Substitutions in a nanobody against glutaredoxin-2

The target is mitochondrial glutaredoxin-2 from Endopterygota.

Target sequence: MLNFTKENAMPTTKEEVNQLIASHSIVIFSKTSCPFCKMAKQVFHNLQKEYTAIELNERNDGDEIQSILGEMTGARTVPRVFVNGVCLGGGTDVKKLYETGELQKMF

Starting nanobody, numbered sequentially along the chain: QLQLVESGGGLVQAGGSMRLSCAASGSSSTDFTGWHRQAPGKQRELVAAILEDYPVYDDSVKGRFTISRDNTKNTVYLQMNSLKVEDTAVYYCARFGESPEARTYWGQGTQVTVSS

Folding the sequences together gives this model.
Amino acid sequence: MLNFTKENAMPTTKEEVNQLIASHSIVIFSKTSCPFCKMAKQVFHNLQKEYTAIELNERNDGDEIQSILGEMTGARTVPRVFVNGVCLGGGTDVKKLYETGELQKMF
Amino acid sequence: QLQLVESGGGLVQAGGSMRLSCAASGSSSTDFTGWHRQAPGKQRELVAAILEDYPVYDDSVKGRFTISRDNTKNTVYLQMNSLKVEDTAVYYCARFGESPEARTYWGQGTQVTVSS
Repeated sequence: MLNFTKENAMPTTKEEVNQLIASHSIVIFSKTSCPFCKMAKQVFHNLQKEYTAIELNERNDGDEIQSILGEMTGARTVPRVFVNGVCLGGGTDVKKLYETGELQKMF
Repeated sequence: QLQLVESGGGLVQAGGSMRLSCAASGSSSTDFTGWHRQAPGKQRELVAAILEDYPVYDDSVKGRFTISRDNTKNTVYLQMNSLKVEDTAVYYCARFGESPEARTYWGQGTQVTVSS
């Protein structure tokens, strides 16, 4: 009949990454031991905002997601931080927005 | 040539305090510096770091540990209070690049043992 198994094997796509970004108000693409990732998380915690961390080092498709984020945002480093679908950049970008009061305006 | 030398580890009773030091040579900055720890059979994990003058802490140590620095000595400190048996690990000083993909420099590690 048909080669059914190959039709069920799908790699991670831009559409799937976009769905992760769209499904949550705050999304942090992260690695668990990364100090800059912890800095971004700590900023949102200080604002009493819940965030979703996607830990790329704990996923089999982590490298694929990182490559897609590089194409989408111009940087593949972690963290990659999205608020309401808008890329804020990395941990130092988030800290800077927090220090100037601009991050607080996004809520 | 950046070198990181940890000191101050040893044996301490639970509830006690200890201060670790990380002296840097080959650099005039103490920024982007912090501590990781590794217990037997576990992965190395972040403890605390200073990133662009912003301190970060793992949740398990927040309120008990304090990271600080003395730029005149090129030294970063980790003050550890209210120590628990679970804090037993080898503590590594680390210097991070300005991005997560940049090279991290590690010290040799210092053992901290907390006895009940």

All structures and binding outcomes here are predictions from modelled complexes, not measurements.

1. Q: How would you characterise the binding outcome of Y54→V in the binder's CDR2? A: Greatly impaired binding is predicted. Y54 rests against target M39, Q42 and K95 and hydrogen-bonds to N46, whereas valine only grazes K95. Binder V56 and Y57 also lose their contacts with target Q42. Valine seems too short to span this helical surface, and the starting design remains the incumbent.

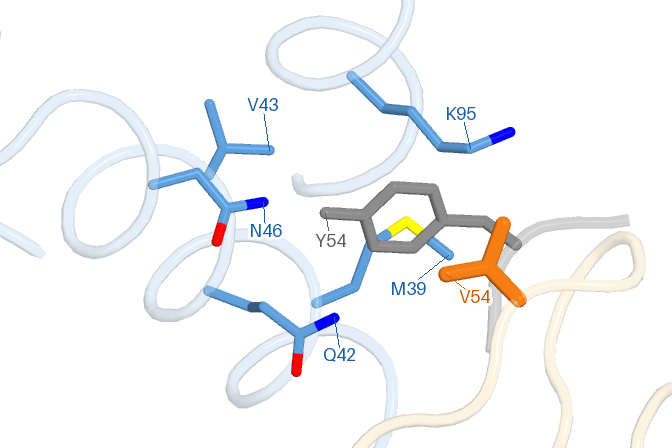
Y54→V beside target M39, Q42, V43, N46 and K95, with the old side chain gray, the new one orange and target residues blue. In every panel, a dashed line is a polar contact in that particular model; only those that persist from model to model count as bonds in the text.

2. Q: Is L51→M in CDR2, together with S99→H in CDR3, harmful or helpful to the complex? A: Harmful, by prediction, so neither is kept. Methionine retains leucine's contacts with target P35 and F36 but loses M39, while binder position 99 only brushes target F36 either way. The lost nonpolar contact may be the cost, though the substitutions are not tested separately.

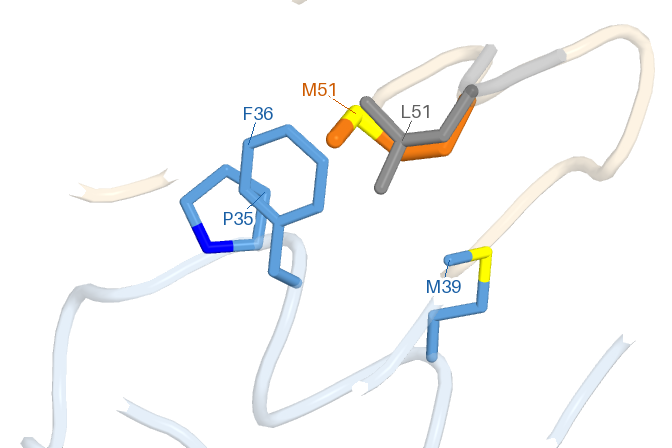
L51→M with target P35, F36 and M39.

3. Q: Does the Y54→F variant bind more tightly than the incumbent? A: Yes, it is predicted to, and it becomes the incumbent. Removing the hydroxyl gives up the hydrogen bond to target N46, and the backbones of binder P55 and Y57 lose theirs to target Q42. Yet the ring keeps target M39, Q42 and K95 and adds V43, suggesting that nonpolar packing matters more here than those bonds.

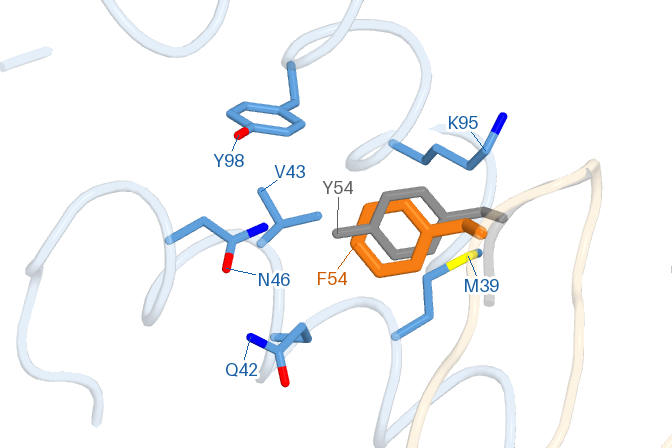
Y54→F with target M39, Q42, V43, N46, K95 and Y98.

4. Q: Could you tell me whether E52→T with F54→I, both in CDR2, is likely to hurt the interaction? A: Yes, it is expected to hurt badly, and the incumbent stays. The pair removes both the acid that forms a salt bridge with target K95 and the ring lying against target M39, Q42, V43 and K95. The variant cannot be placed reliably on the target, so its contacts are unknown.

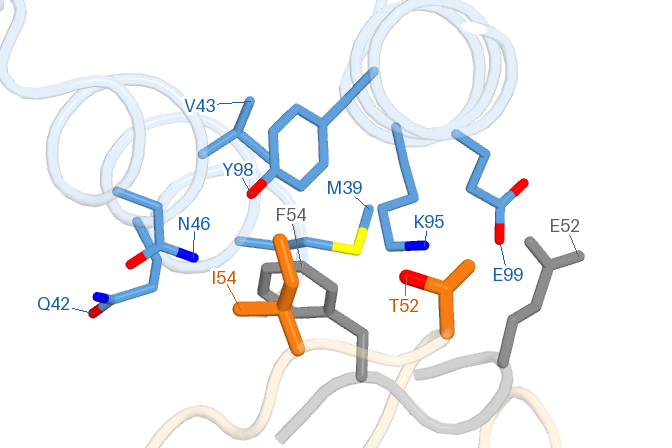
E52→T and F54→I with target M39, Q42, V43, N46, K95, Y98 and E99.

5. Q: What is the binding outcome of S29→L in CDR1 with F96→L in CDR3? A: Improved binding is predicted, and both carry forward. Binder position 29 makes no lasting target contact before or after, and L96 meets target P35 as phenylalanine does. Binder V56 gains target P35, while binder H36, R44 and L46 lose target S33. The interface may settle differently around the proline, but neither substitution can take the credit alone.

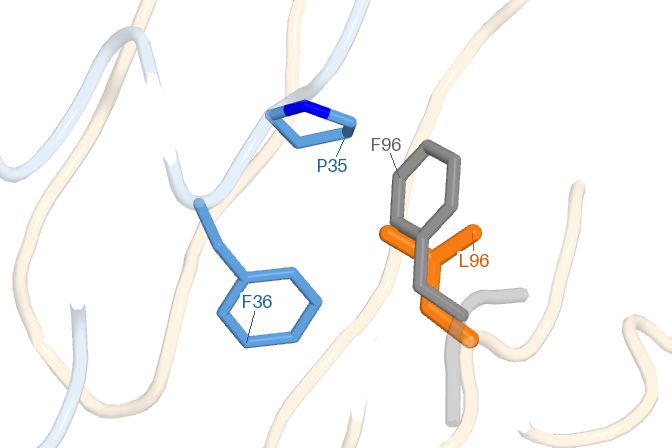
F96→L with target P35 and F36.

6. Q: Is F54→I on its own harmful or helpful? A: Very harmful in the model, so F54 stays. Isoleucine still touches target M39, Q42 and K95 but misses V43. Being hydrophobic is apparently not enough: a branched chain lacks the reach and flat face of the ring.

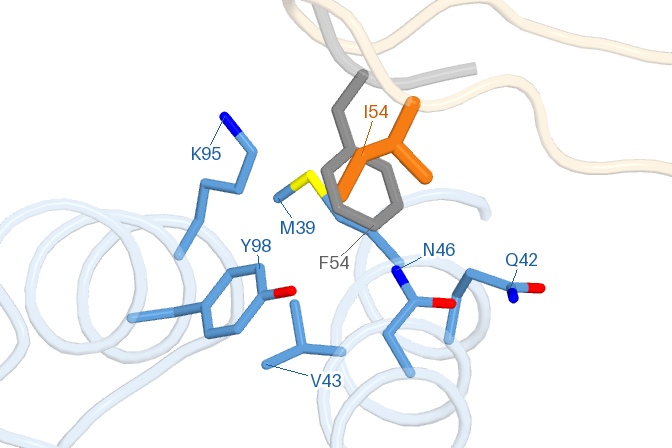
F54→I with target M39, Q42, V43, N46, K95 and Y98.

7. Q: Does D58→I in CDR2 give tighter binding than the incumbent? A: No; predicted binding is much weaker, and D58 is retained. Either side chain only skims target K38, so the contacts do not explain the result. Losing a negative charge near that lysine is one possible cause.

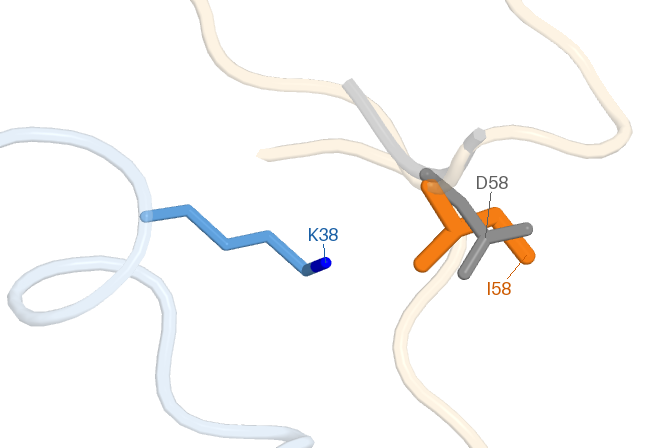
D58→I with target K38.

8. Q: Is F54→Y, restoring the original residue, likely to hurt the interaction? A: Yes, the computed loss is large, and the incumbent stands. Tyrosine contacts target M39, Q42 and K95, but loses V43 without recovering the hydrogen bond to N46. Its polar hydroxyl probably keeps the ring from seating as well.

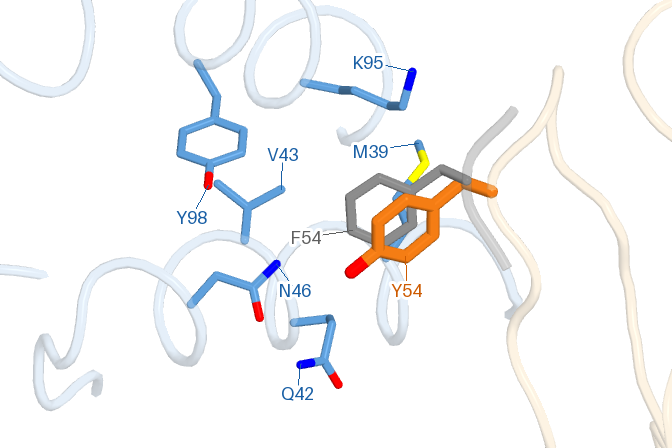
F54→Y with target M39, Q42, V43, N46, K95 and Y98.

9. Q: How would you describe the effect of A49→L in CDR2? A: Severely impaired binding is predicted, so A49 remains. Alanine's methyl group sits against target P35, while the leucine variant yields no trustworthy arrangement of the complex. There may be no room for a larger side chain beside the proline.

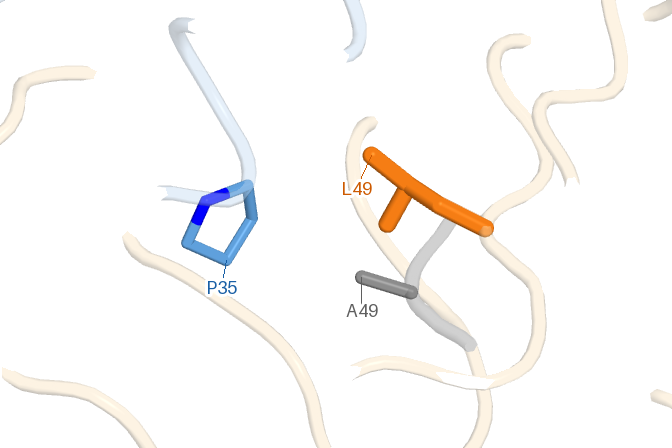
A49→L with target P35.

10. Q: Does F32→Y in CDR1 harm or help the complex? A: It is predicted to do great harm, and is dropped. Phenylalanine lies against target F36, and tyrosine touches both P35 and F36, so the contacts alone do not account for the loss. A plausible inference is that a hydroxyl is costly to bury against this nonpolar patch.

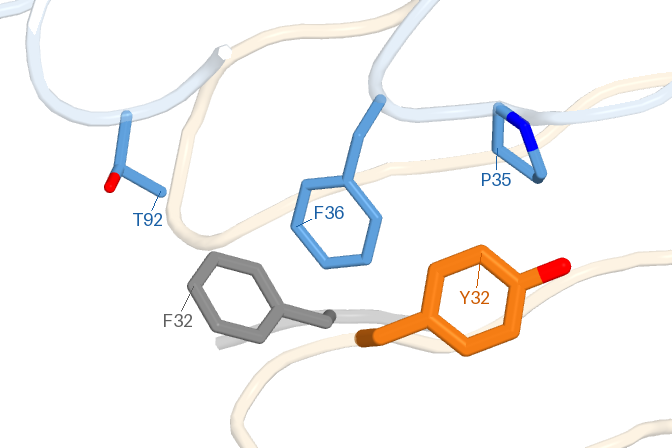
F32→Y with target P35, F36 and T92.

11. Q: Does the CDR2 variant carrying V56→M and D58→Y bind more tightly than the incumbent? A: No; modelled binding is far weaker, and neither is kept. In the incumbent, V56 fits against target P35, K38 and M39, and D58 lightly touches that same lysine. Both replacements are bulkier and might crowd the site, but the variant's placement is too uncertain to show this.

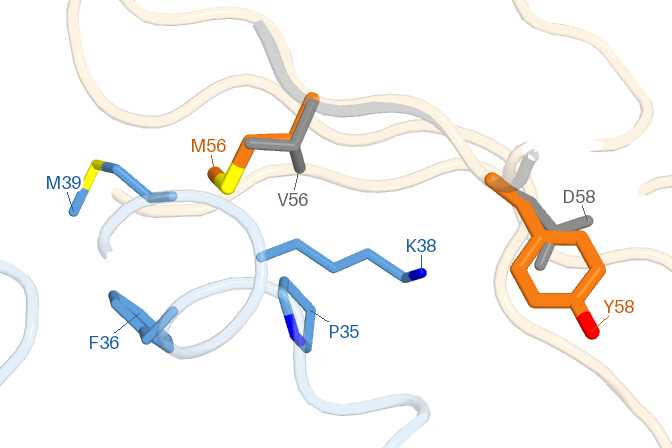
V56→M and D58→Y, laid onto the earlier design's pose, with target P35, F36, K38 and M39.

12. Q: Would you expect F32→M to hurt the interaction? A: No, it is predicted to help, and this variant becomes the incumbent. Methionine keeps target F36 and adds P35 and M39, probably because a flexible nonpolar chain follows this surface better than a rigid ring. Binder L51 trades target P35 and F36 for K95, binder F54 gains target Y98, and binder E98 gains target G90.

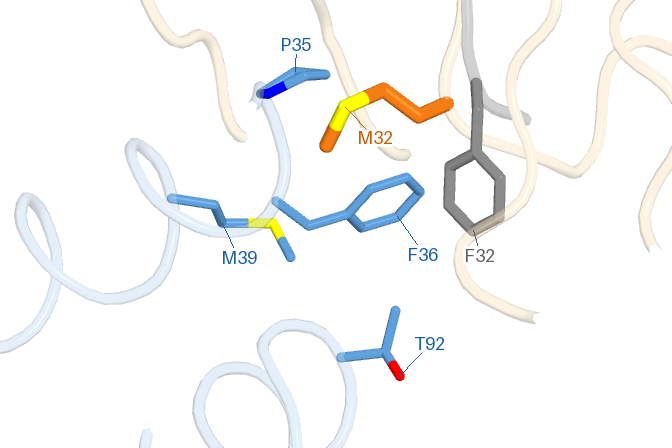
F32→M with target P35, F36, M39 and T92.

13. Q: How would you characterise the outcome of L51→W? A: Impaired binding is predicted, and L51 stays. Tryptophan keeps leucine's contacts with target M39 and K95 and extends to target T92 and K96. However, binder E52 loses its salt bridge to target K95, and binder F54 loses target Y98. The large ring seems to gain its contacts at its neighbours' expense.

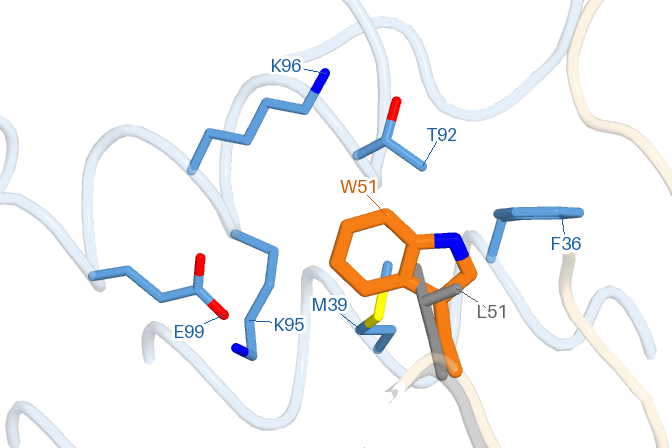
L51→W with target F36, M39, T92, K95, K96 and E99.

14. Q: Is F54→T harmful or helpful? A: Harmful, the model predicts, so the incumbent is unchanged. Threonine holds on to target M39 and K95 but gives up Q42, V43 and Y98. Like valine and isoleucine, it appears unable to cover the surface that phenylalanine spans.

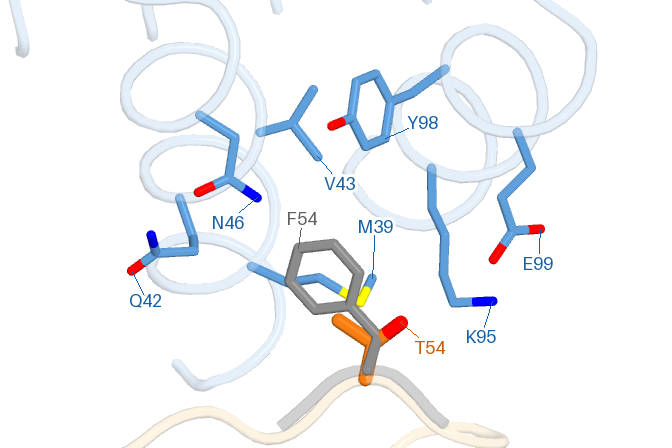
F54→T with target M39, Q42, V43, N46, K95, Y98 and E99.

15. Q: Does M32→I combined with L51→W give tighter binding than the incumbent? A: No; computed binding is much weaker, and both are discarded. Isoleucine keeps target F36 but loses P35 and M39, while tryptophan adds target T92 to M39 and K95. Binder D58 gains a salt bridge to target K38, but binder V56 loses target P35, and binder E98 loses target G90 and G91. The drop exceeds that for L51→W alone in step 13, suggesting that a branched residue at 32 adds to the cost.

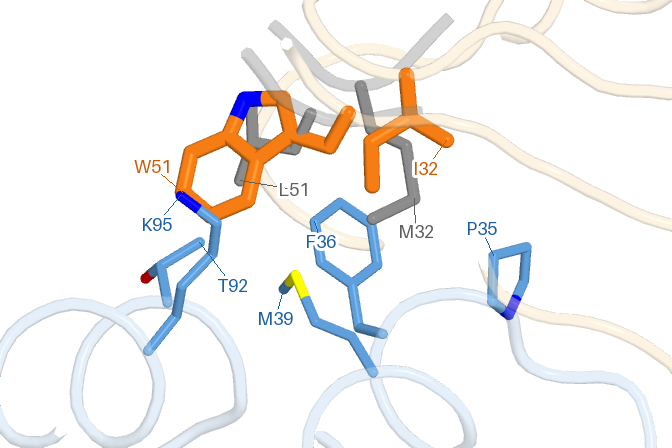
M32→I and L51→W with target P35, F36, M39, T92 and K95.

16. Q: Can you say whether E52→W with F54→I is likely to hurt? A: Yes, a large loss is predicted, and the incumbent stays. Tryptophan leans on target K95 but cannot form the salt bridge, and isoleucine loses target V43 and Y98. A new backbone hydrogen bond from binder Y57 to target K38 and contact between binder L96 and target F36 evidently do not compensate. Since F54→I fares badly alone in step 6, the share due to E52→W is unclear.

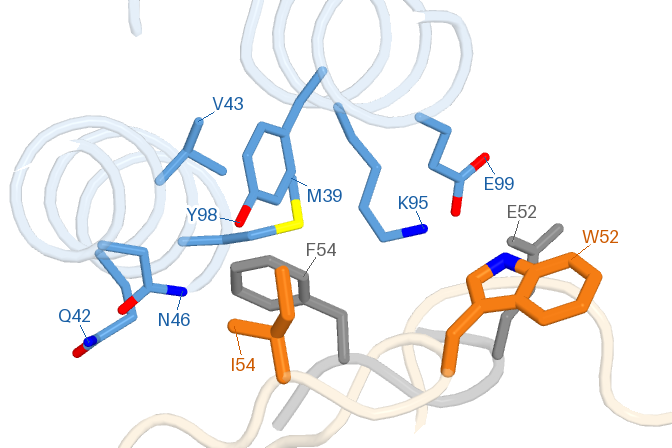
E52→W and F54→I with target M39, Q42, V43, N46, K95, Y98 and E99.

17. Q: What is the binding outcome of L51→K with F54→A? A: Greatly impaired binding is predicted, and neither is adopted. No dependable model of the complex emerges, so we can reason only from the old contacts. Lysine would put a positive charge where leucine meets target M39 and K95, and alanine removes the ring reaching target M39, Q42, V43, K95 and Y98.

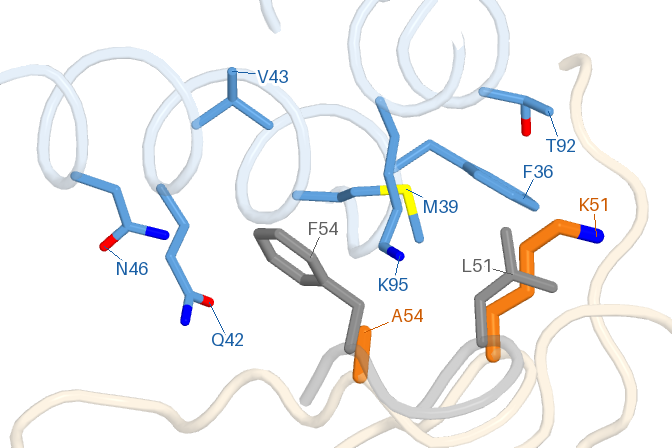
L51→K and F54→A with target F36, M39, Q42, V43, N46, T92 and K95.

The best design is the incumbent from step 12, carrying S29→L, F32→M, Y54→F and F96→L. It is predicted to bind far better than the starting nanobody, and its interface is modelled with confidence.

Final sequence: QLQLVESGGGLVQAGGSMRLSCAASGSSLTDMTGWHRQAPGKQRELVAAILEDFPVYDDSVKGRFTISRDNTKNTVYLQMNSLKVEDTAVYYCARLGESPEARTYWGQGTQVTVSS

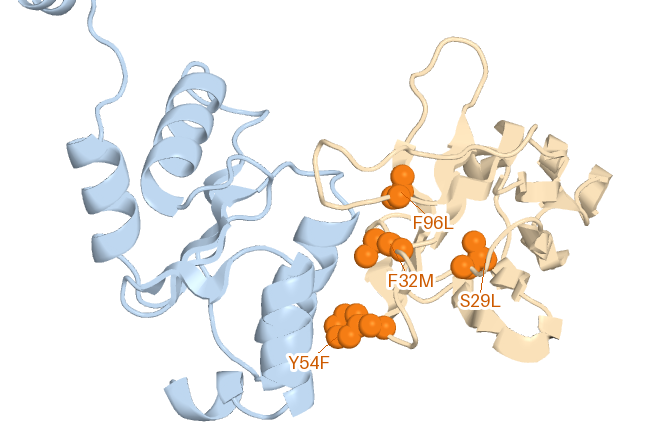
The whole final complex, with the target pale blue, the binder pale orange and the side chains that differ from the start as orange spheres.

What, then, does this target want from a binder? The predictions favour well-fitted nonpolar side chains. Phenylalanine is the best residue tried at binder position 54, spanning target M39, Q42, V43, K95 and Y98. Flexible methionine is preferred at binder position 32, against target P35, F36 and M39. Binder L46, A49, V56 and L96 surround target P35 with small or medium aliphatic groups, although the benefit of L96 is not separated from that of L29. Leucine also suits binder position 51, beside target M39 and K95.

Around this core, binder E52 pairs with target K95, binder E98 hydrogen-bonds to target G91 and T92, and binder P100 rests on target T77, though none is tested alone. The predictions favour keeping binder D58. They argue against a hydroxyl on the ring at 32 or 54, smaller or branched residues at 54, and added bulk at 49 or 51. On the weaker evidence of paired substitutions, they also disfavour branching at 32 and enlarging 56 and 58 together.